Engineer: The site on this AAA+ superfamily ATPase from Corynebacterium is largely hydrophobic, with leucines and valines lying among acidic residues. How does a nanobody cover the greasy surface while accommodating those charges?

The target sequence is: MFHLRTQNGDHEVDLVVEGQRGALVGIEVKLSGAIDDRDVRHLHWFKGQMKGKVTDLAVLSSGRHAYRRSDGIAVIPLALLGL

The starting nanobody is: QVQLQESGGGLVQAGGSLRLSCAASGRTSSILRTGWFRQAPGKEREFVAAILKPKSITNYADSVKGRFTISRDNAKNTVYLQMNSLKPEDTAVYYCAALLLLVGLSFLDYWGQGTQVTVSS

Analyst: It begins by laying CDR3 against the target's strands, while CDR2 supplies hydrophobic contacts and a salt bridge. All structures here, and all verdicts on whether binding rises, falls or holds, are computed rather than measured. Numbering runs sequentially along each chain, without an antibody scheme, and substitutions are always in the nanobody.

Engineer: What does Ser30Ala + Ile57Thr do?

Analyst: Ser30 in CDR1 grazes target Met1, and Ile57 in CDR2 rests on target Leu31. The modelled interface deteriorates, leaving no reliable pose. Threonine may be too small and polar to cover that leucine, although Ser30Ala could also contribute.

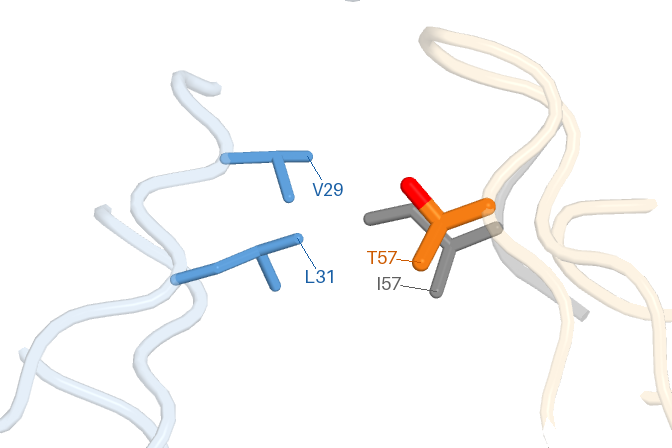
Ile57Thr is shown near target Val29 and Leu31, with the old side chain gray, the new one orange and target residues blue. Dashes in these pictures mark polar contacts in a single prediction; some don't hold up in repeat predictions, and the text doesn't count them.

Engineer: How about Gly104Leu + Leu105Gln, both in CDR3?

Analyst: Gly104 brushes target Val25, while Leu105 lies against target Asp56 and Ala58. Compared with the starting design, the modelled interface deteriorates. New contacts cannot be assigned, but leucine might crowd the space at 104, and glutamine gives up hydrophobic surface at 105.

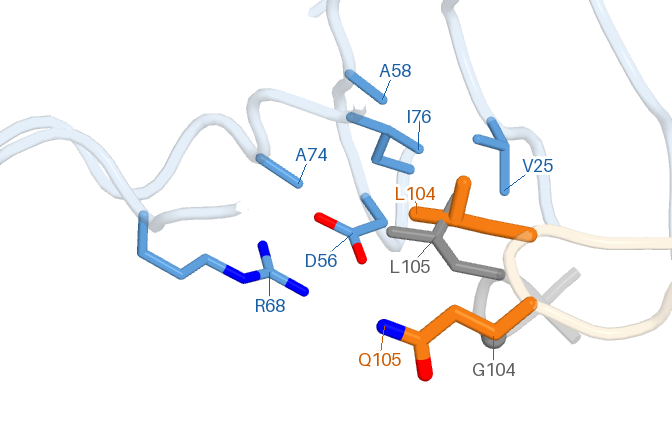
Gly104Leu and Leu105Gln are drawn with target Val25, Asp56 and Ala58.

Engineer: What happens with aromatics in CDR1, Ser29Phe + Leu32Phe?

Analyst: Ser29 shares a backbone-to-backbone hydrogen bond with target Met1, and Leu32 contacts target Leu60. The modelled interface deteriorates, and the nanobody's placement becomes uncertain. The rings may be too bulky for this loop's position.

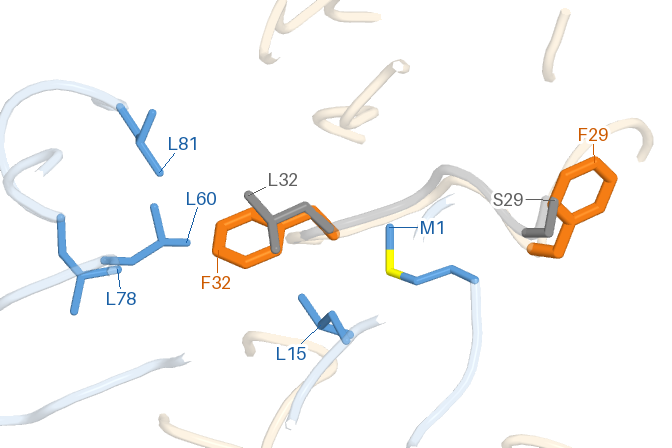
Ser29Phe and Leu32Phe appear beside target Met1, Leu60 and Leu81.

Engineer: And Arg27Ser + Leu105Phe?

Analyst: Arg27 in CDR1 has no lasting target contact, whereas Leu105 meets target Asp56 and Ala58. This pair makes the modelled interface deteriorate, with no dependable pose. Phenylalanine keeps the hydrophobicity, so shape may matter at 105, unless Arg27 helps indirectly.

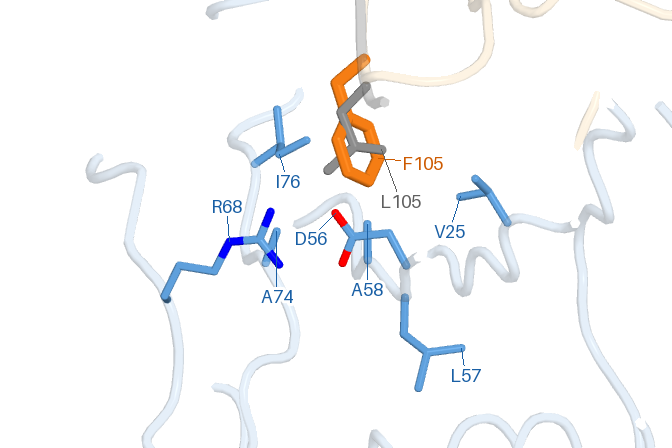
Leu105Phe is shown among target Asp56, Ala58 and Ile76.

Engineer: What about smaller side chains, Ile57Val + Leu105Ala?

Analyst: Ile57 covers target Leu31, and Leu105 reaches target Asp56 and Ala58. The modelled interface deteriorates. No convincing arrangement emerges, perhaps because trimming both side chains leaves gaps at separate patches.

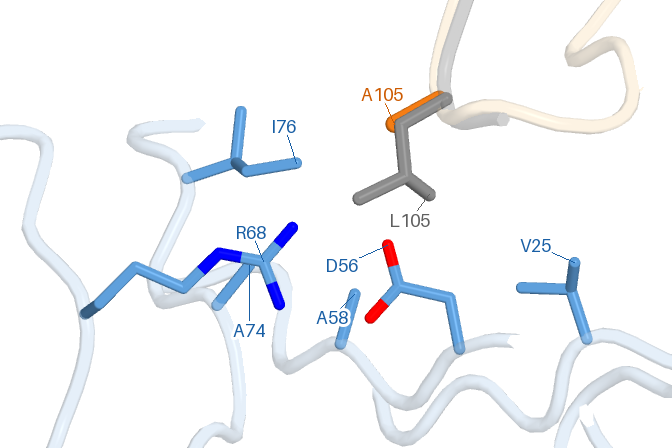
Leu105Ala is drawn near target Val25, Asp56 and Ala58.

Engineer: How does Lys55Asn + Leu105Phe fare?

Analyst: Lys55 in CDR2 lies against target Asp14, forms a salt bridge with it and hydrogen-bonds to the backbone of target Val29. Leu105 sits at target Asp56 and Ala58. Here the modelled interface deteriorates, and the pose is unresolved. Asparagine lacks lysine's reach and charge, but Leu105Phe is also a suspect.

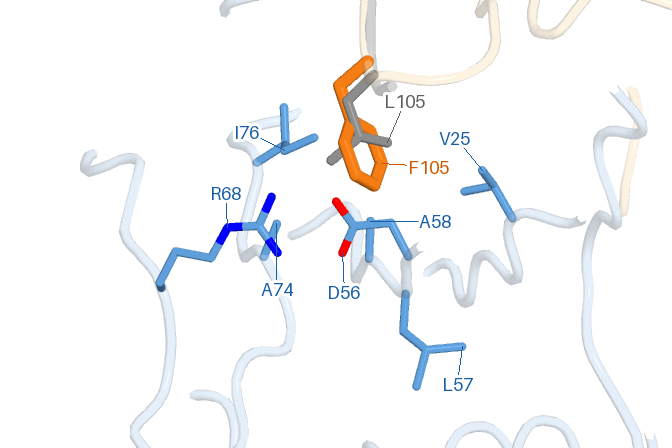
Leu105Phe appears with target Asp56, Leu57 and Ala58.

Engineer: What comes of Ile31Leu + Ser106Gly?

Analyst: Ile31 in CDR1 only skims target Met1, and Ser106 in CDR3 has no steady partner. The modelled interface is essentially unchanged, so the starting design remains the current lead. Leu31 still skims Met1, and Gly106 makes no regular contact. Nanobody Leu32 shifts from target Leu60 to Leu81, while nanobody Leu52 and Asn59 gain target Leu83. Both substituted positions are peripheral, which probably explains the tolerance.

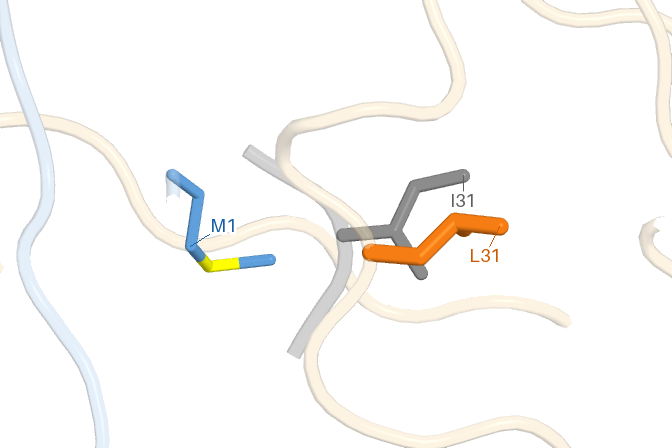
Ile31Leu is shown beside target Met1.

Engineer: What about Ile57Thr + Val103Ile?

Analyst: Ile57 touches target Leu31, while Val103 in CDR3 nestles against target Val17, Glu18, Gly19, Ala23 and Val25. The modelled interface deteriorates, without a trustworthy pose. Isoleucine might overfill that close-fitting spot, though the threonine could account for the loss by itself.

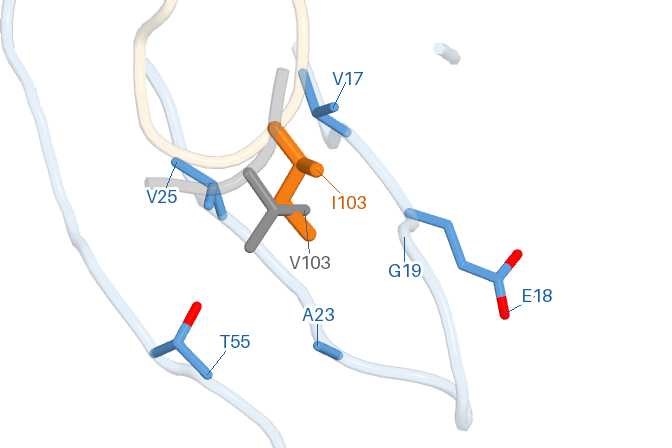
Val103Ile is drawn among target Val17, Glu18, Gly19, Ala23 and Val25.

Engineer: And a pair of lysines, Arg27Lys + Leu105Lys?

Analyst: Arg27 makes no consistent contact, and Leu105 leans on target Asp56 and Ala58. With these changes the modelled interface deteriorates and no pose is well defined. An acidic neighbour might seem to invite lysine, but partly burying a charge can cost more than pairing it returns.

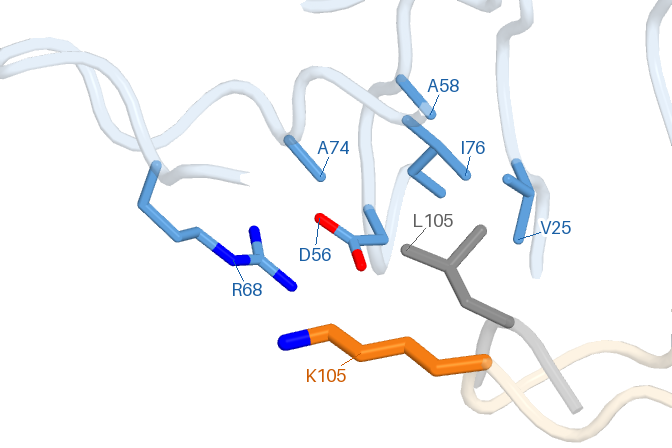
Leu105Lys appears near target Asp56, Ala58 and Arg68.

Engineer: What does Arg33Lys + Lys55Gly do?

Analyst: Arg33 in CDR1 rests against target Leu83, and Lys55 engages target Asp14 and the Val29 backbone. The modelled interface deteriorates, leaving the binding geometry unclear. Glycine cannot supply any of lysine's side-chain interactions, a plausible cause, although Arg33Lys is not tested alone.

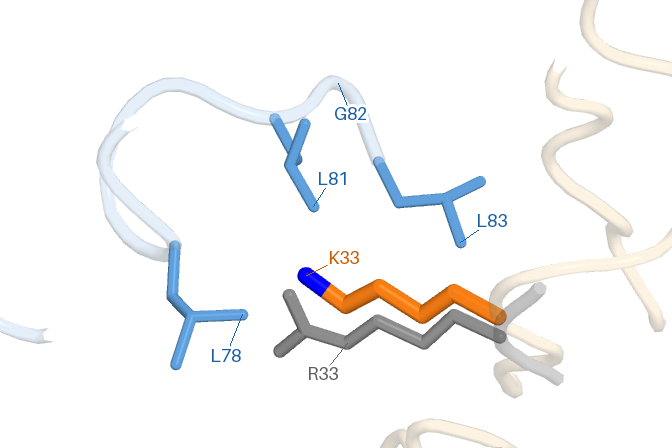
Arg33Lys is shown with target Leu81, Gly82 and Leu83.

Engineer: How about Ser29Tyr + Leu105Arg?

Analyst: Ser29 bonds through its backbone to target Met1, and Leu105 contacts target Asp56 and Ala58. Again the modelled interface deteriorates, with no credible placement. Tyrosine's bulk could shift CDR1, while arginine brings a large charged group to a partly hydrophobic patch.

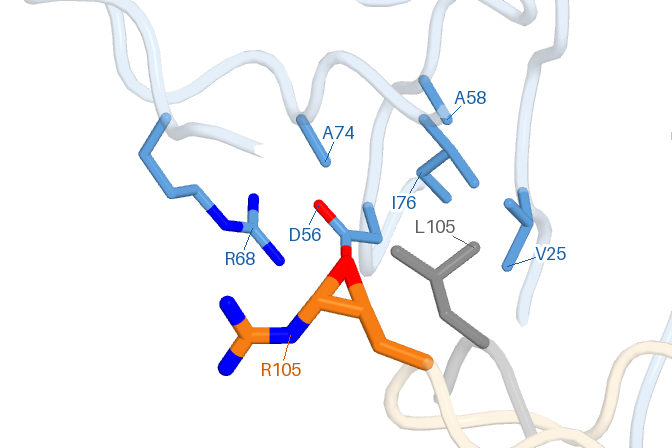
Leu105Arg is drawn near target Asp56, Ala58 and Arg68.

Engineer: What follows from Pro54Tyr + Phe107Trp?

Analyst: Pro54 in CDR2 fits against target Leu15 and Val29, and Phe107 in CDR3 against target Leu81. The modelled interface deteriorates. The pose is too uncertain to read, but both replacements are larger, and losing proline may also loosen CDR2.

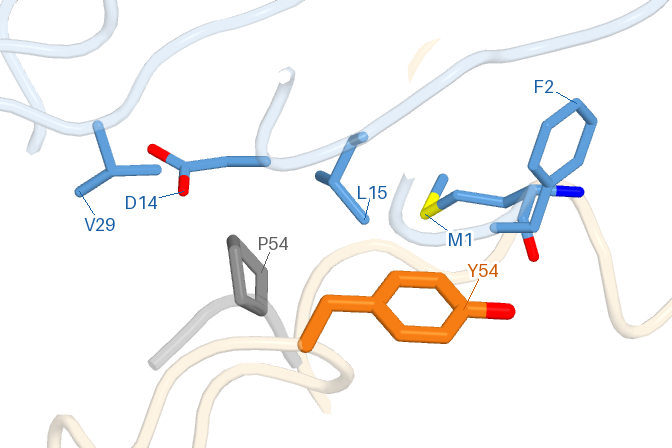
Pro54Tyr, overlaid on the earlier design's pose, appears near target Asp14, Leu15 and Val29.

Engineer: And Ser29Pro + Gly35Phe in CDR1?

Analyst: Ser29 has its backbone bond to target Met1, and Gly35 makes glancing contact with target Leu83. For this variant the modelled interface deteriorates, and no clear pose remains. Proline restricts the backbone and lacks an amide hydrogen, while a ring replacing glycine may not find room.

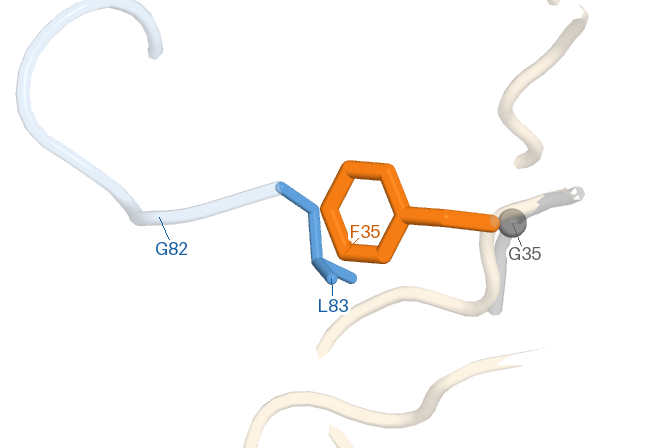
Gly35Phe, overlaid on the earlier design's pose, is shown beside target Gly82 and Leu83.

Engineer: What about Lys55Arg + Leu108Tyr?

Analyst: Lys55 pairs with target Asp14 and bonds to the target Val29 backbone, whereas Leu108 in CDR3 has no stable contact. The modelled interface improves, and this variant becomes the current lead. Arg55 keeps the packing against Asp14 and the bond to Val29, but not the salt bridge. Tyr108 has no steady partner either. Nanobody Arg33 gains a hydrogen bond to the target Leu81 backbone, and nanobody Leu52 and Asn59 reach target Leu83. A subtle reseating may be responsible, though neither substitution can take sole credit.

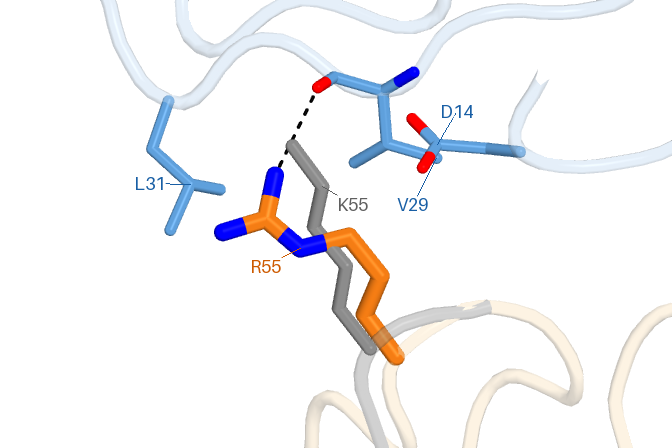
Lys55Arg is drawn with target Asp14, Val29 and Leu31.

Engineer: On that background, what does Leu101Ile + Val103Pro do in CDR3?

Analyst: In the current lead, Leu101 touches target Met1, Val17 and Ile27, and Val103 touches target Glu18, Gly19, Ala23 and Val25. The modelled interface improves greatly, so both substitutions carry forward. Ile101 retains only Ile27, and Pro103 retains Gly19, Ala23 and Val25. Nanobody Leu105 loses target Ala58, but the backbone of nanobody Gly104 now hydrogen-bonds to target Asp56. Nanobody Asn59 bonds to the target Gly82 backbone, and Arg55 gains packing against target Val29. Since the substituted residues touch less, the benefit may come from a stiffer, better-positioned loop.

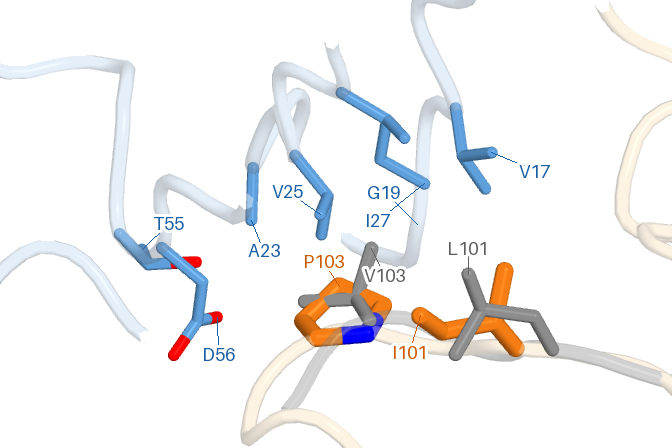
Leu101Ile and Val103Pro appear among target Gly19, Ala23, Val25, Ile27 and Asp56.

Engineer: How does Pro54Ile + Arg55Tyr compare with this current lead?

Analyst: Pro54 sits against target Asp14, Leu15 and Val29. Arg55 contacts Asp14 and Val29, bonding to the latter's backbone. The modelled interface deteriorates sharply, with no reliable pose. The pair removes both a backbone constraint and a flexible, positively charged donor, and either loss could unseat CDR2.

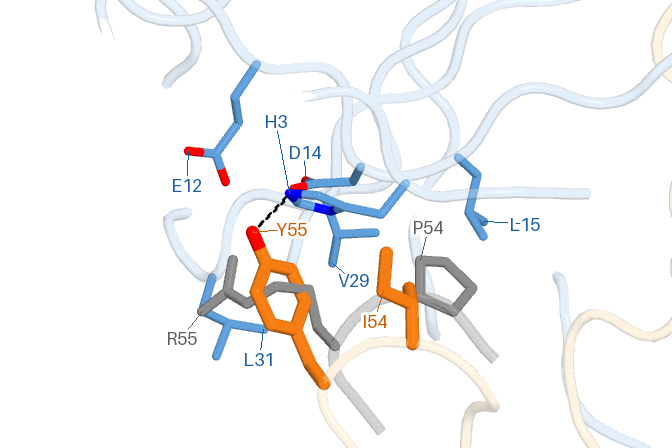
Pro54Ile and Arg55Tyr are shown near target Asp14, Leu15 and Val29.

Engineer: What about Arg33Lys + Ile57Gln?

Analyst: Arg33 now only grazes target Leu81 and Leu83, while Ile57 still covers target Leu31. The modelled interface deteriorates badly, and the placement is uncertain. Glutamine's polar amide seems a poor partner for leucine, though both variants containing Arg33Lys fall behind, so that change may matter too.

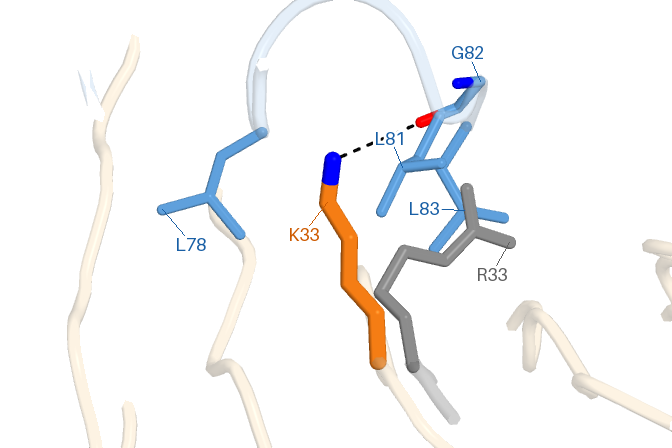
Arg33Lys is drawn beside target Leu78, Leu81 and Leu83.

Engineer: And Leu32Phe + Arg33Phe?

Analyst: Leu32 lies against target Leu81, and Arg33 lightly touches target Leu81 and Leu83. The modelled interface deteriorates by a wide margin, yielding no dependable pose. Adjacent rings may crowd this surface despite its hydrophobic character.

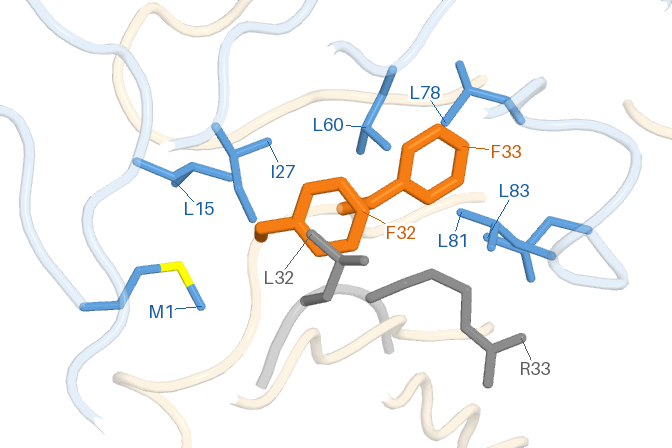
Leu32Phe and Arg33Phe appear with target Leu60, Leu81 and Leu83.

Engineer: Which design comes out best overall?

Analyst: It is the one carrying Lys55Arg + Leu101Ile + Val103Pro + Leu108Tyr. Its modelled interface improves greatly on the start, although the prediction is only moderately confident.

Its sequence is: QVQLQESGGGLVQAGGSLRLSCAASGRTSSILRTGWFRQAPGKEREFVAAILKPRSITNYADSVKGRFTISRDNAKNTVYLQMNSLKPEDTAVYYCAALLILPGLSFYDYWGQGTQVTVSS

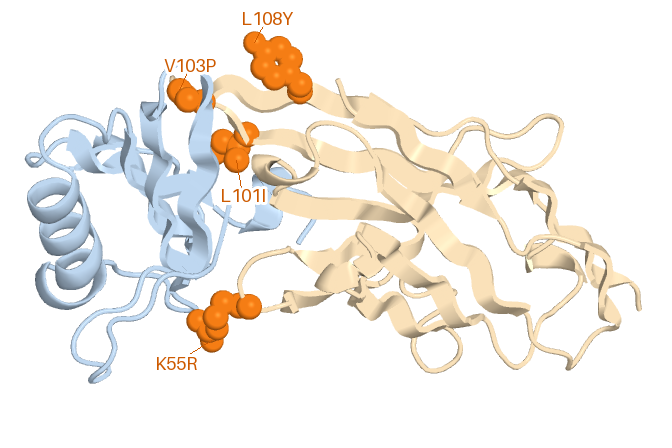
The whole final complex shows the target in pale blue, the binder in pale orange and side chains differing from the start as orange spheres.

Engineer: So what does this target want from a binder?

Analyst: The predictions favor compact hydrophobic side chains along its strands. In CDR3, that means Ile101 against target Ile27, Pro103 against target Gly19, Ala23 and Val25, and Leu105 at target Asp56, to which the Gly104 backbone hydrogen-bonds. In CDR2, they favor Pro54 at target Leu15 and Val29, Ile57 on target Leu31, and a long, basic donor at 55 that reaches target Asp14 and the Val29 backbone. A salt bridge there appears dispensable.

The target's C-terminal patch takes hydrophobic cover too. Nanobody Leu32, Leu99 and Phe107 meet target Leu81, and nanobody Leu52 meets target Leu60 and Leu83, while nanobody Asn59 bonds to the target Gly82 backbone.

The predictions disfavor variants with added aromatic bulk at nanobody positions 29, 32, 33, 35 or 54, smaller or polar residues at 57, or any of the tested replacements for Leu105. Because every substitution comes paired with another, these preferences are inferences, but together they point to close fit and well-placed backbone hydrogen bonds over larger side chains.